User: The target is a hemerythrin-like domain-containing protein from Ignavibacteriota.

Target sequence: MSFINWNEKTTVAVEKIDSQHKTMVDIVNDLYESHSIYSKERIIEILHGLLEDLKFHFFTEEDYMKKYKFPGYISHKLEHDRFIRNFIDYIVKLESGDKEFDIDFLNSFRNWFINHLELNDKKCAIFIKEKEEECA

Starting nanobody, numbered sequentially: QVQLQESGGGLVQAGGSLRLSCAASGNKIILYDMGWYRQAPGKEREFVAGIEFPRTDYADSVKGRFTISRDNAKNTVYLQMNSLKPEDTAVYYCAARVYKDEPQYWGQGTQVTVSS

Predicted complex (target, then binder):
């Protein structure tokens, strides 16, 4: 059983969004399973990549929300910005040696990710599909 | 903590092109919002171009002529400057910050001179 289970319940049926989600899930599952054998430098490298994937994913969602005037855009963007800021802060502390990598970070990421997906991303994806059918 | 070193400036004829580079050390540029600013003699430093990945932004005076880009593997940010005008003459500075409300880290600048 994977740390984050990827299945039909985690998909939102918007291919671009689902692909981005799957990429990030694979990275986080790899860190969970293999962090004890990775060097600190390798973990930080992986976290840099995950940060970029997350930024691009949030941009994708926000761009759709703006384009189609999704009513929850502002609150959605604020949640995205806060998570990114906290993620950067964590990486900076790892690089300086002020923090050591621990599993609590991965648990926090998983909890945030699943919750965000269930409460926000699925609603946004339904809205996107409806609007794209109207405009196509 | 990040250190920035600009290069690629020089003298160029109007209508010509230059590519500025900003090599970063100390930290990875993917942690920062990166930008280019310029200062002509006797004027205030002004925004030219920025990356808040994946978004880019440009001053109106350079839109369509300048392109900001980055190479994460080389930890370097670029400013491609095309169709240069004498008004583009300035010292160009690379800048970095973690987030909008935090102080910027600055390079030492590189001179660009566009002759008519």
């Amino acid at each position: 059983m994977s740390f984050i289970n990827w299945n039909e319940k985690t998909t939102v049926a918007v291919e671009k969004i689902d692909s981005q989600h799957k990429t990030m899930v694979d990275i986080v599952n790899d860190l969970y399973e293999s962090h004890s054998i990775y060097s600190k430098e390798r973990i930080i490298e992986i976290l840099h990549g995950l940060l970029e994937d997350l930024k691009f994913h949030f941009f994708t969602e926000e761009d759709y929300m703006k384009k189609y005037k999704f009513p929850g855009y502002i609150s959605h963007k604020l949640e995205h910005d806060r998570f990114i800021r906290n993620f950067i802060d964590y990486i900076v502390k790892l690089e300086s040696g002020d923090k050591e990598f621990d599993i609590d970070f991965l648990n926090s990421f998983r909890n945030w990710f699943i919750n965000h997906l269930e409460l926000n991303d699925k609603k946004c994806a339904i809205f996107i599909k409806e609007k794209e059918e109207e405009c196509a | 903590q990040v250190q920035l070193q600009e290069s690629g400036g020089g003298l160029v004829q109007a209508g010509g092109s230059l590519r500025l580079s900003c090599a970063a050390s100390g930290n990875k540029i993917i942690l920062y919002d990166m930008g280019w600013y310029r200062q002509a003699p006797g004027k205030e430093r002004e925004f030219v171009a920025g990356i808040e990945f994946p978004r880019t932004d440009y001053a109106d005076s350079v839109k369509g002529r300048f392109t900001i880009s980055r190479d994460n593997a080389k930890n370097t940010v670029y400013l491609q400057m095309n169709s240069l005008k004498p008004e583009d003459t300035a010292v160009y500075y690379c800048a970095a910050r973690v987030y909008k409300d935090e102080p910027q880290y600055w390079g030492q600048g590189t001179q660009v001179t566009v002759s008519s």

All structures here are computed, and every verdict on binding is a prediction drawn from a modeled interface, not a measurement.

What happens if the binder takes K28M in CDR1, with F53N and R55N in CDR2?

Advisor: The design comes out far behind in the prediction. At the start, K28 rests against the target's H48, F53 lies on its E52, K55 and F56, and R55 touches its F59 and forms a salt bridge with its E62. After the changes, the model cannot place the binder reliably, so there are no new contacts to read and no way to divide the blame. The start remains the working design.

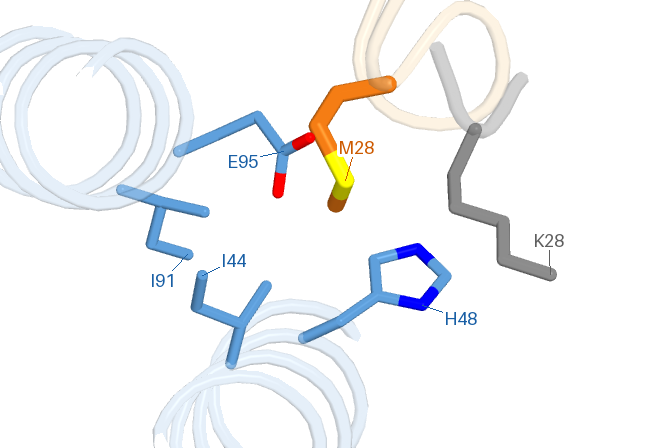
K28M near the target's H48, I91 and E95, with the old side chain gray, the new one orange and target residues blue. Here and below, any dashes link polar atoms that lie close in one sampled model; the description keeps to bonds found in a majority of the models.

User: What about I30Y in CDR1?

Advisor: It falls behind the start in the prediction. I30 packs against the target's H48 and E52, and its backbone hydrogen-bonds to the target's K55. Tyrosine keeps H48 but trades the others for L51, I91 and a hydrogen bond to E95. Meanwhile, the binder's F53 loses the target's F56. The larger ring seems to shift the binder at a cost its new contacts do not repay.

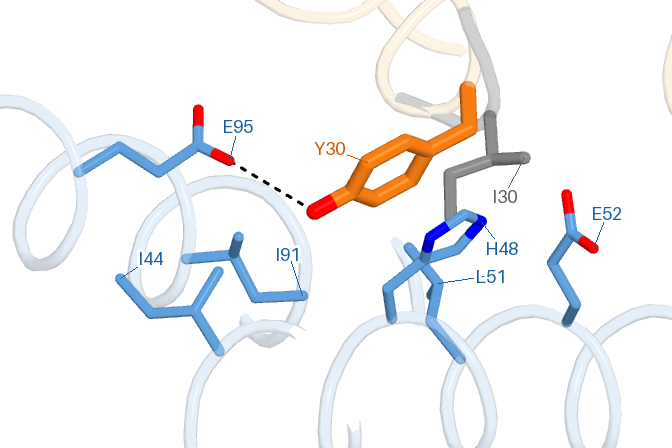
I30Y with the target's H48, L51, E52, I91 and E95.

User: And L31K, next door?

Advisor: This also comes out behind in the prediction. L31 sits on the target's I91, a hydrophobic pairing. Lysine leaves I91 to touch the target's I88 and V92, hydrogen-bond to H48 and form a salt bridge with E95. That sounds favorable, but bringing a charge among nonpolar side chains may cost more than it returns. Leucine stays.

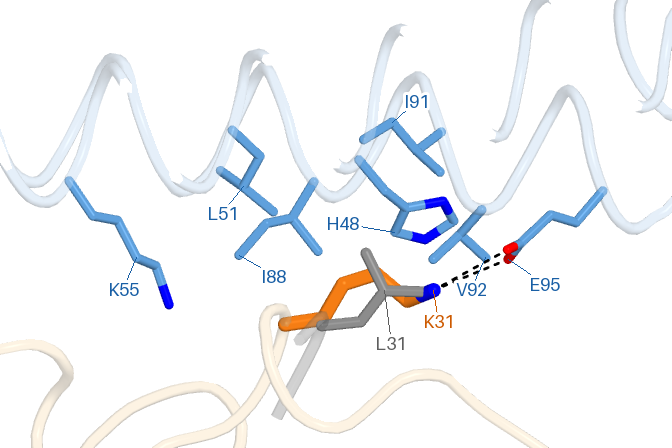
L31K with the target's H48, I88, I91, V92 and E95.

User: How does R55V fare?

Advisor: The prediction puts it about level with the start, so it is not carried forward. Valine still touches the target's F59. It gives up the salt bridge to E62 but also removes a positive charge from near the target's K66 and K77, and those effects may cancel. The backbone hydrogen bond from the binder's I30 disappears too, with little apparent consequence.

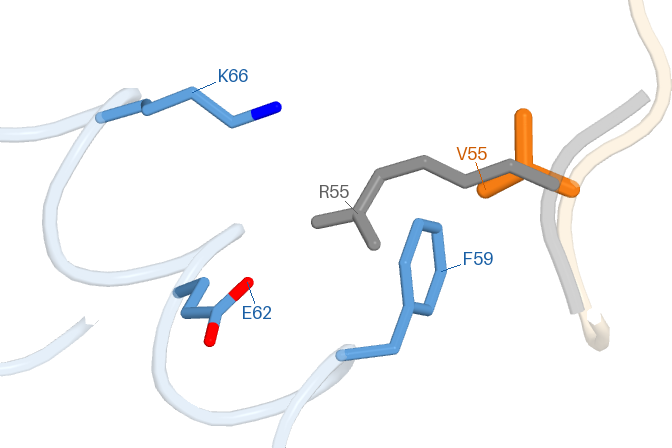
R55V with the target's F59, E62 and K66.

User: Suppose K28Y and F53V are combined with R97W in CDR3.

Advisor: Together they land behind in the prediction. Y28 moves from the target's H48 to its E95 and S96, hydrogen-bonding to the S96 backbone. V53 keeps only the target's E52, losing K55 and F56, and position 97 has no lasting contact before or after. CDR3 picks up the target's D81 and I88, but the binder's I30 and R55 lose polar links. Shrinking residue 53 is a plausible cause, though this design does not isolate it.

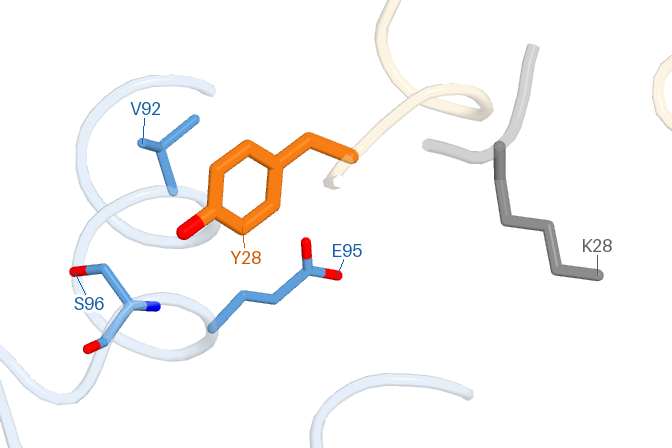
K28Y near the target's V92, E95 and S96, with the old binder laid onto the new pose.

User: What does F53Q do alone?

Advisor: It drops the design far behind in the prediction, and no dependable pose emerges. Phenylalanine offers a flat nonpolar face to the target's F56 and the carbon stems of its E52 and K55. Flexible, polar glutamine probably cannot replace that surface, which suggests the ring helps anchor the binder.

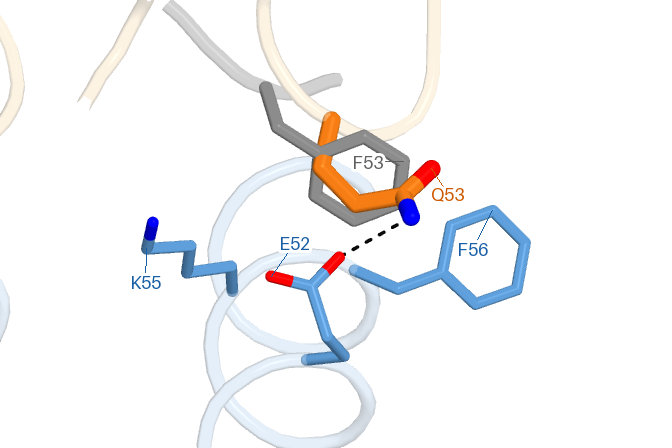
F53Q with the target's E52, K55 and F56.

User: How about I30T?

Advisor: This one comes out ahead in the prediction and becomes the working design. Threonine branches close to the backbone, as isoleucine does, and keeps both the packing on the target's E52 and the backbone hydrogen bond to its K55. The contact with the target's H48 becomes a hydrogen bond. A small side chain with a hydroxyl appears to suit this polar spot without disturbing its neighbors.

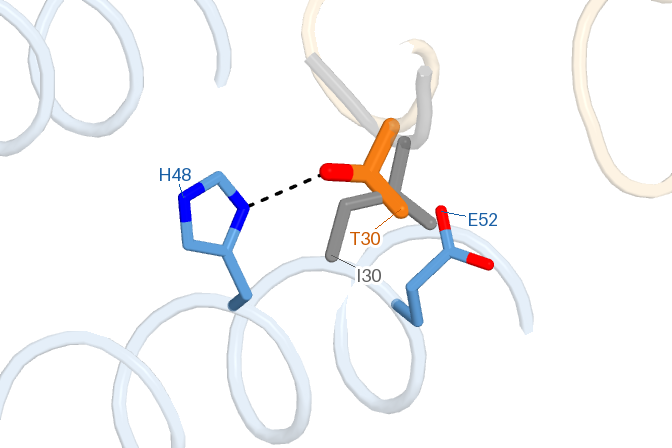
I30T with the target's H48 and E52.

User: With that in place, what about F53P?

Advisor: The prediction leaves it far behind the working design. Proline only grazes the target's E52 and loses K55 and F56. The binder's R55 also loses its salt bridge, and framework residue N72 its hydrogen bond to the target's E52, although the binder's D101 gains a salt bridge to R85. Proline lacks the aromatic ring's reach and may also reshape the loop.

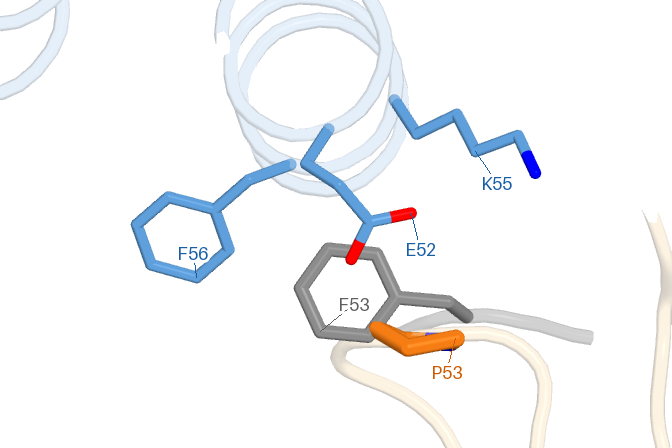
F53P with the target's E52, K55 and F56.

User: What comes of Y99F in CDR3?

Advisor: It moves ahead in the prediction and joins I30T in the working design. Tyrosine lies against the target's R85. Phenylalanine keeps that contact and adds I84, while the binder's D101 forms a salt bridge with R85. The hydroxyl has no hydrogen-bond partner on the target in the preceding design, so removing it may let the ring settle against a more nonpolar surface.

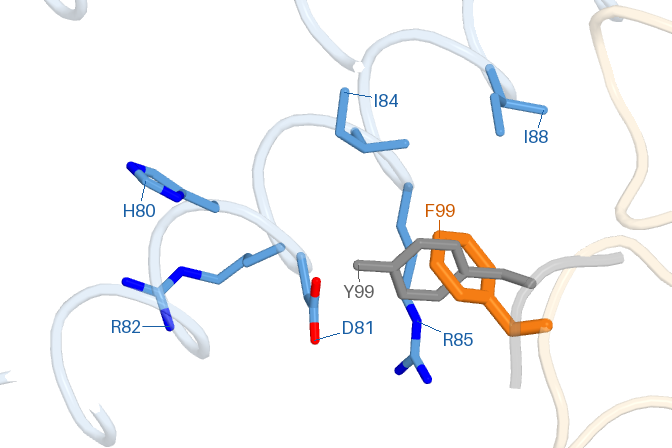
Y99F with the target's D81, I84, R85 and I88.

User: And the opposite swap in CDR2, F53Y?

Advisor: The two designs are about even in the prediction, so phenylalanine stays for now. Tyrosine covers the same target residues, E52, K55 and F56. The aromatic ring seems to be what counts, with the hydroxyl tolerated but adding no evident benefit.

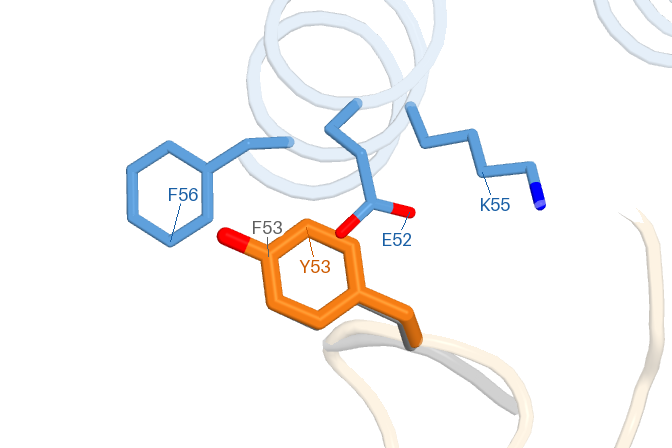
F53Y with the target's E52, K55 and F56.

User: What if F53Y comes with K28R in CDR1 and V98L in CDR3?

Advisor: That combination comes out ahead in the prediction, and all three changes enter the working design. R28 keeps lysine's contact with the target's H48 and extends to E45, an acidic neighbor that could suit arginine, though only packing is seen. Y53 holds the ring's usual contacts. L98 merely brushes the target's I88, where valine packs against it. Since F53Y alone is neutral, the gain probably involves the other changes, but neither can take the credit individually.

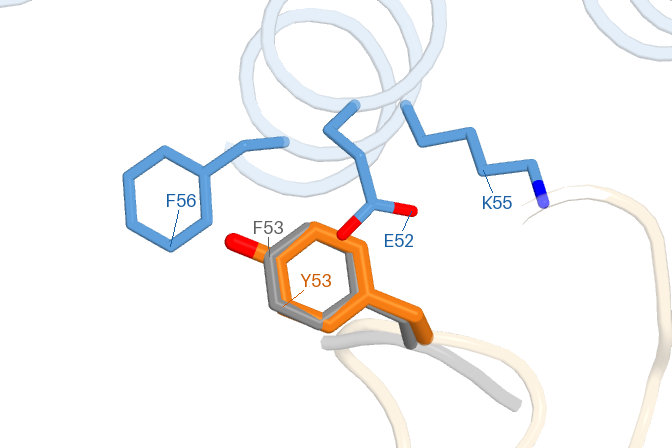
F53Y with the target's E52, K55 and F56.

User: Where does T30W leave things?

Advisor: Far behind in the prediction. Tryptophan still hydrogen-bonds to the target's H48 and reaches I44, L51 and I91, but gives up threonine's contacts with E52 and K55. The binder's R28 and L31 come off the target's H48, and Y53 comes off F56. This echoes I30Y: a bulky ring here seems to pull CDR2 out of its seat. Threonine stays.

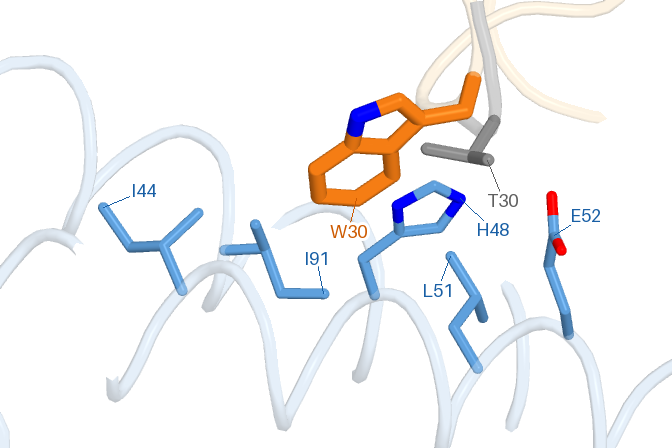
T30W with the target's I44, H48, L51, E52 and I91.

User: What about Y53H, P54L and F99E together?

Advisor: They come out far behind in the prediction, with no trustworthy placement of the binder. In the working design, Y53 and P54 share the target's F56, P54 also touches its F59, and F99 lies on its R85 and I88. The changes bring a smaller, more polar ring, a less constrained loop and a charge in place of an aromatic face. Any could hurt, and their effects cannot be separated.

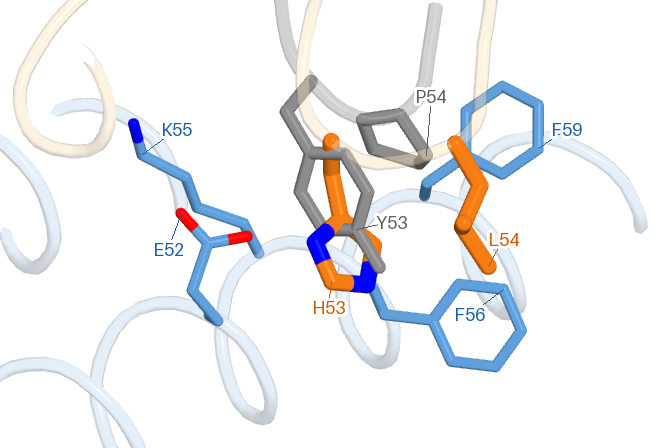
Y53H and P54L with the target's E52, K55, F56 and F59.

User: How does L31Y compare?

Advisor: It trails far behind in the prediction. Leucine now touches the target's H48 and I91. Tyrosine leaves I91, spreads over L51, I88 and V92, and hydrogen-bonds to H48 and E95. The binder's R28 gains polar links to those last two residues, but T30 loses its hydrogen bond to H48. Like lysine, tyrosine makes more contacts yet does worse, suggesting that leucine's compact fit on I91 is worth more.

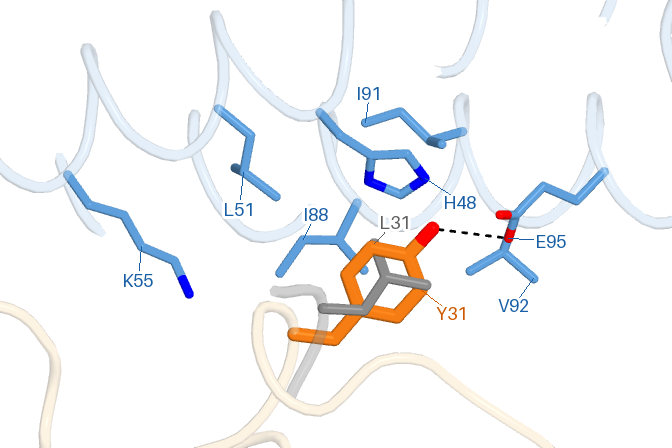
L31Y with the target's H48, L51, I88, I91, V92 and E95.

User: What happens with P54E?

Advisor: The design falls far behind in the prediction. Proline nestles against the target's F56 and F59, whereas glutamate makes no stable contact. The binder's own E52 now touches the target's F59, hinting at a shifted loop. A carboxylate is probably a poor partner for this aromatic patch, and proline's rigidity may be missed too.

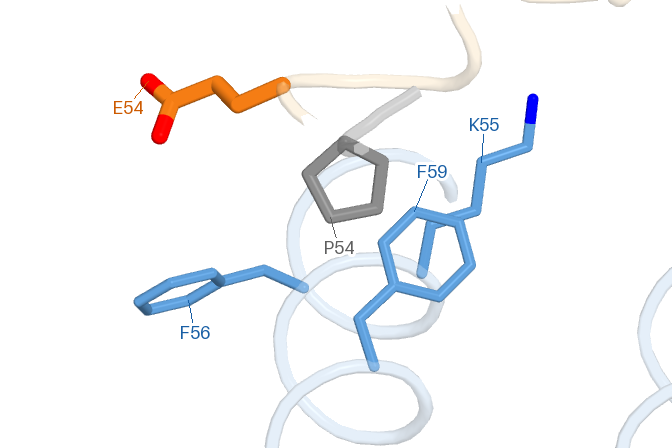
P54E with the target's K55, F56 and F59.

User: And D101S in CDR3?

Advisor: It comes out roughly level in the prediction and is not adopted. Aspartate forms a salt bridge with the target's R85, which serine hardly reaches. The bridge therefore looks dispensable, perhaps because the binder's E102 also pairs with R85 in the working design.

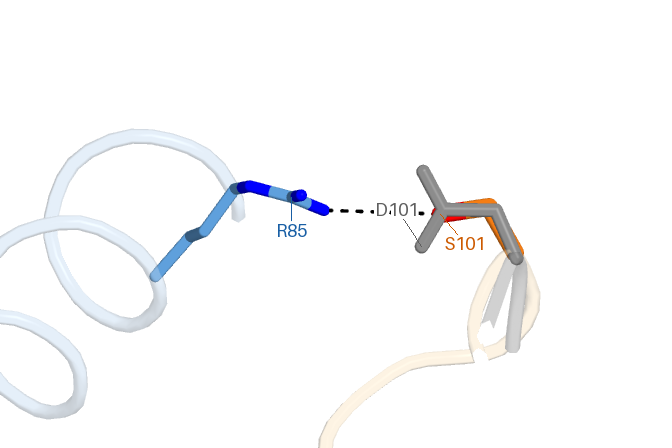
D101S with the target's R85.

User: Which design is best overall?

Advisor: The one carrying K28R, I30T, F53Y, V98L and Y99F. It comes out far ahead of the start in the prediction, with a confidently modeled interface.

Its sequence: QVQLQESGGGLVQAGGSLRLSCAASGNRITLYDMGWYRQAPGKEREFVAGIEYPRTDYADSVKGRFTISRDNAKNTVYLQMNSLKPEDTAVYYCAARLFKDEPQYWGQGTQVTVSS

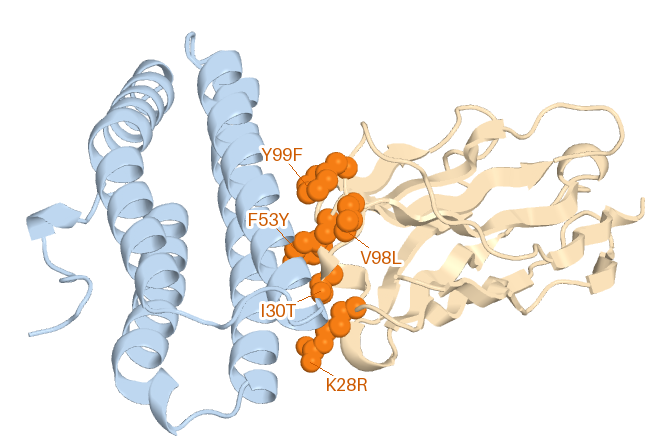
The final complex, with the target pale blue, the binder pale orange and side chains that differ from the start as orange spheres.

User: What does this target want from a binder?

Advisor: The predictions favor a nonpolar anchor in CDR2: phenylalanine or tyrosine at 53 against the target's E52, K55 and F56, and proline at 54 against its F56 and F59. In CDR1 they favor a small hydrogen-bonding threonine at 30, beside the target's H48, and leucine at 31, on its I91. In CDR3, phenylalanine at 99 suits the surface around the target's R85. The binder's framework residues R70 and N72 add polar links to the target's E52, though their importance is untested, and R28 and L98 are supported only as part of a combination.

The salt bridges from binder positions 55 and 101 look negotiable. What the predictions discourage is losing the six-membered ring at 53, putting glutamate at 54, crowding 30 with a large aromatic, or replacing L31 with a longer polar side chain, even when the change brings extra contacts.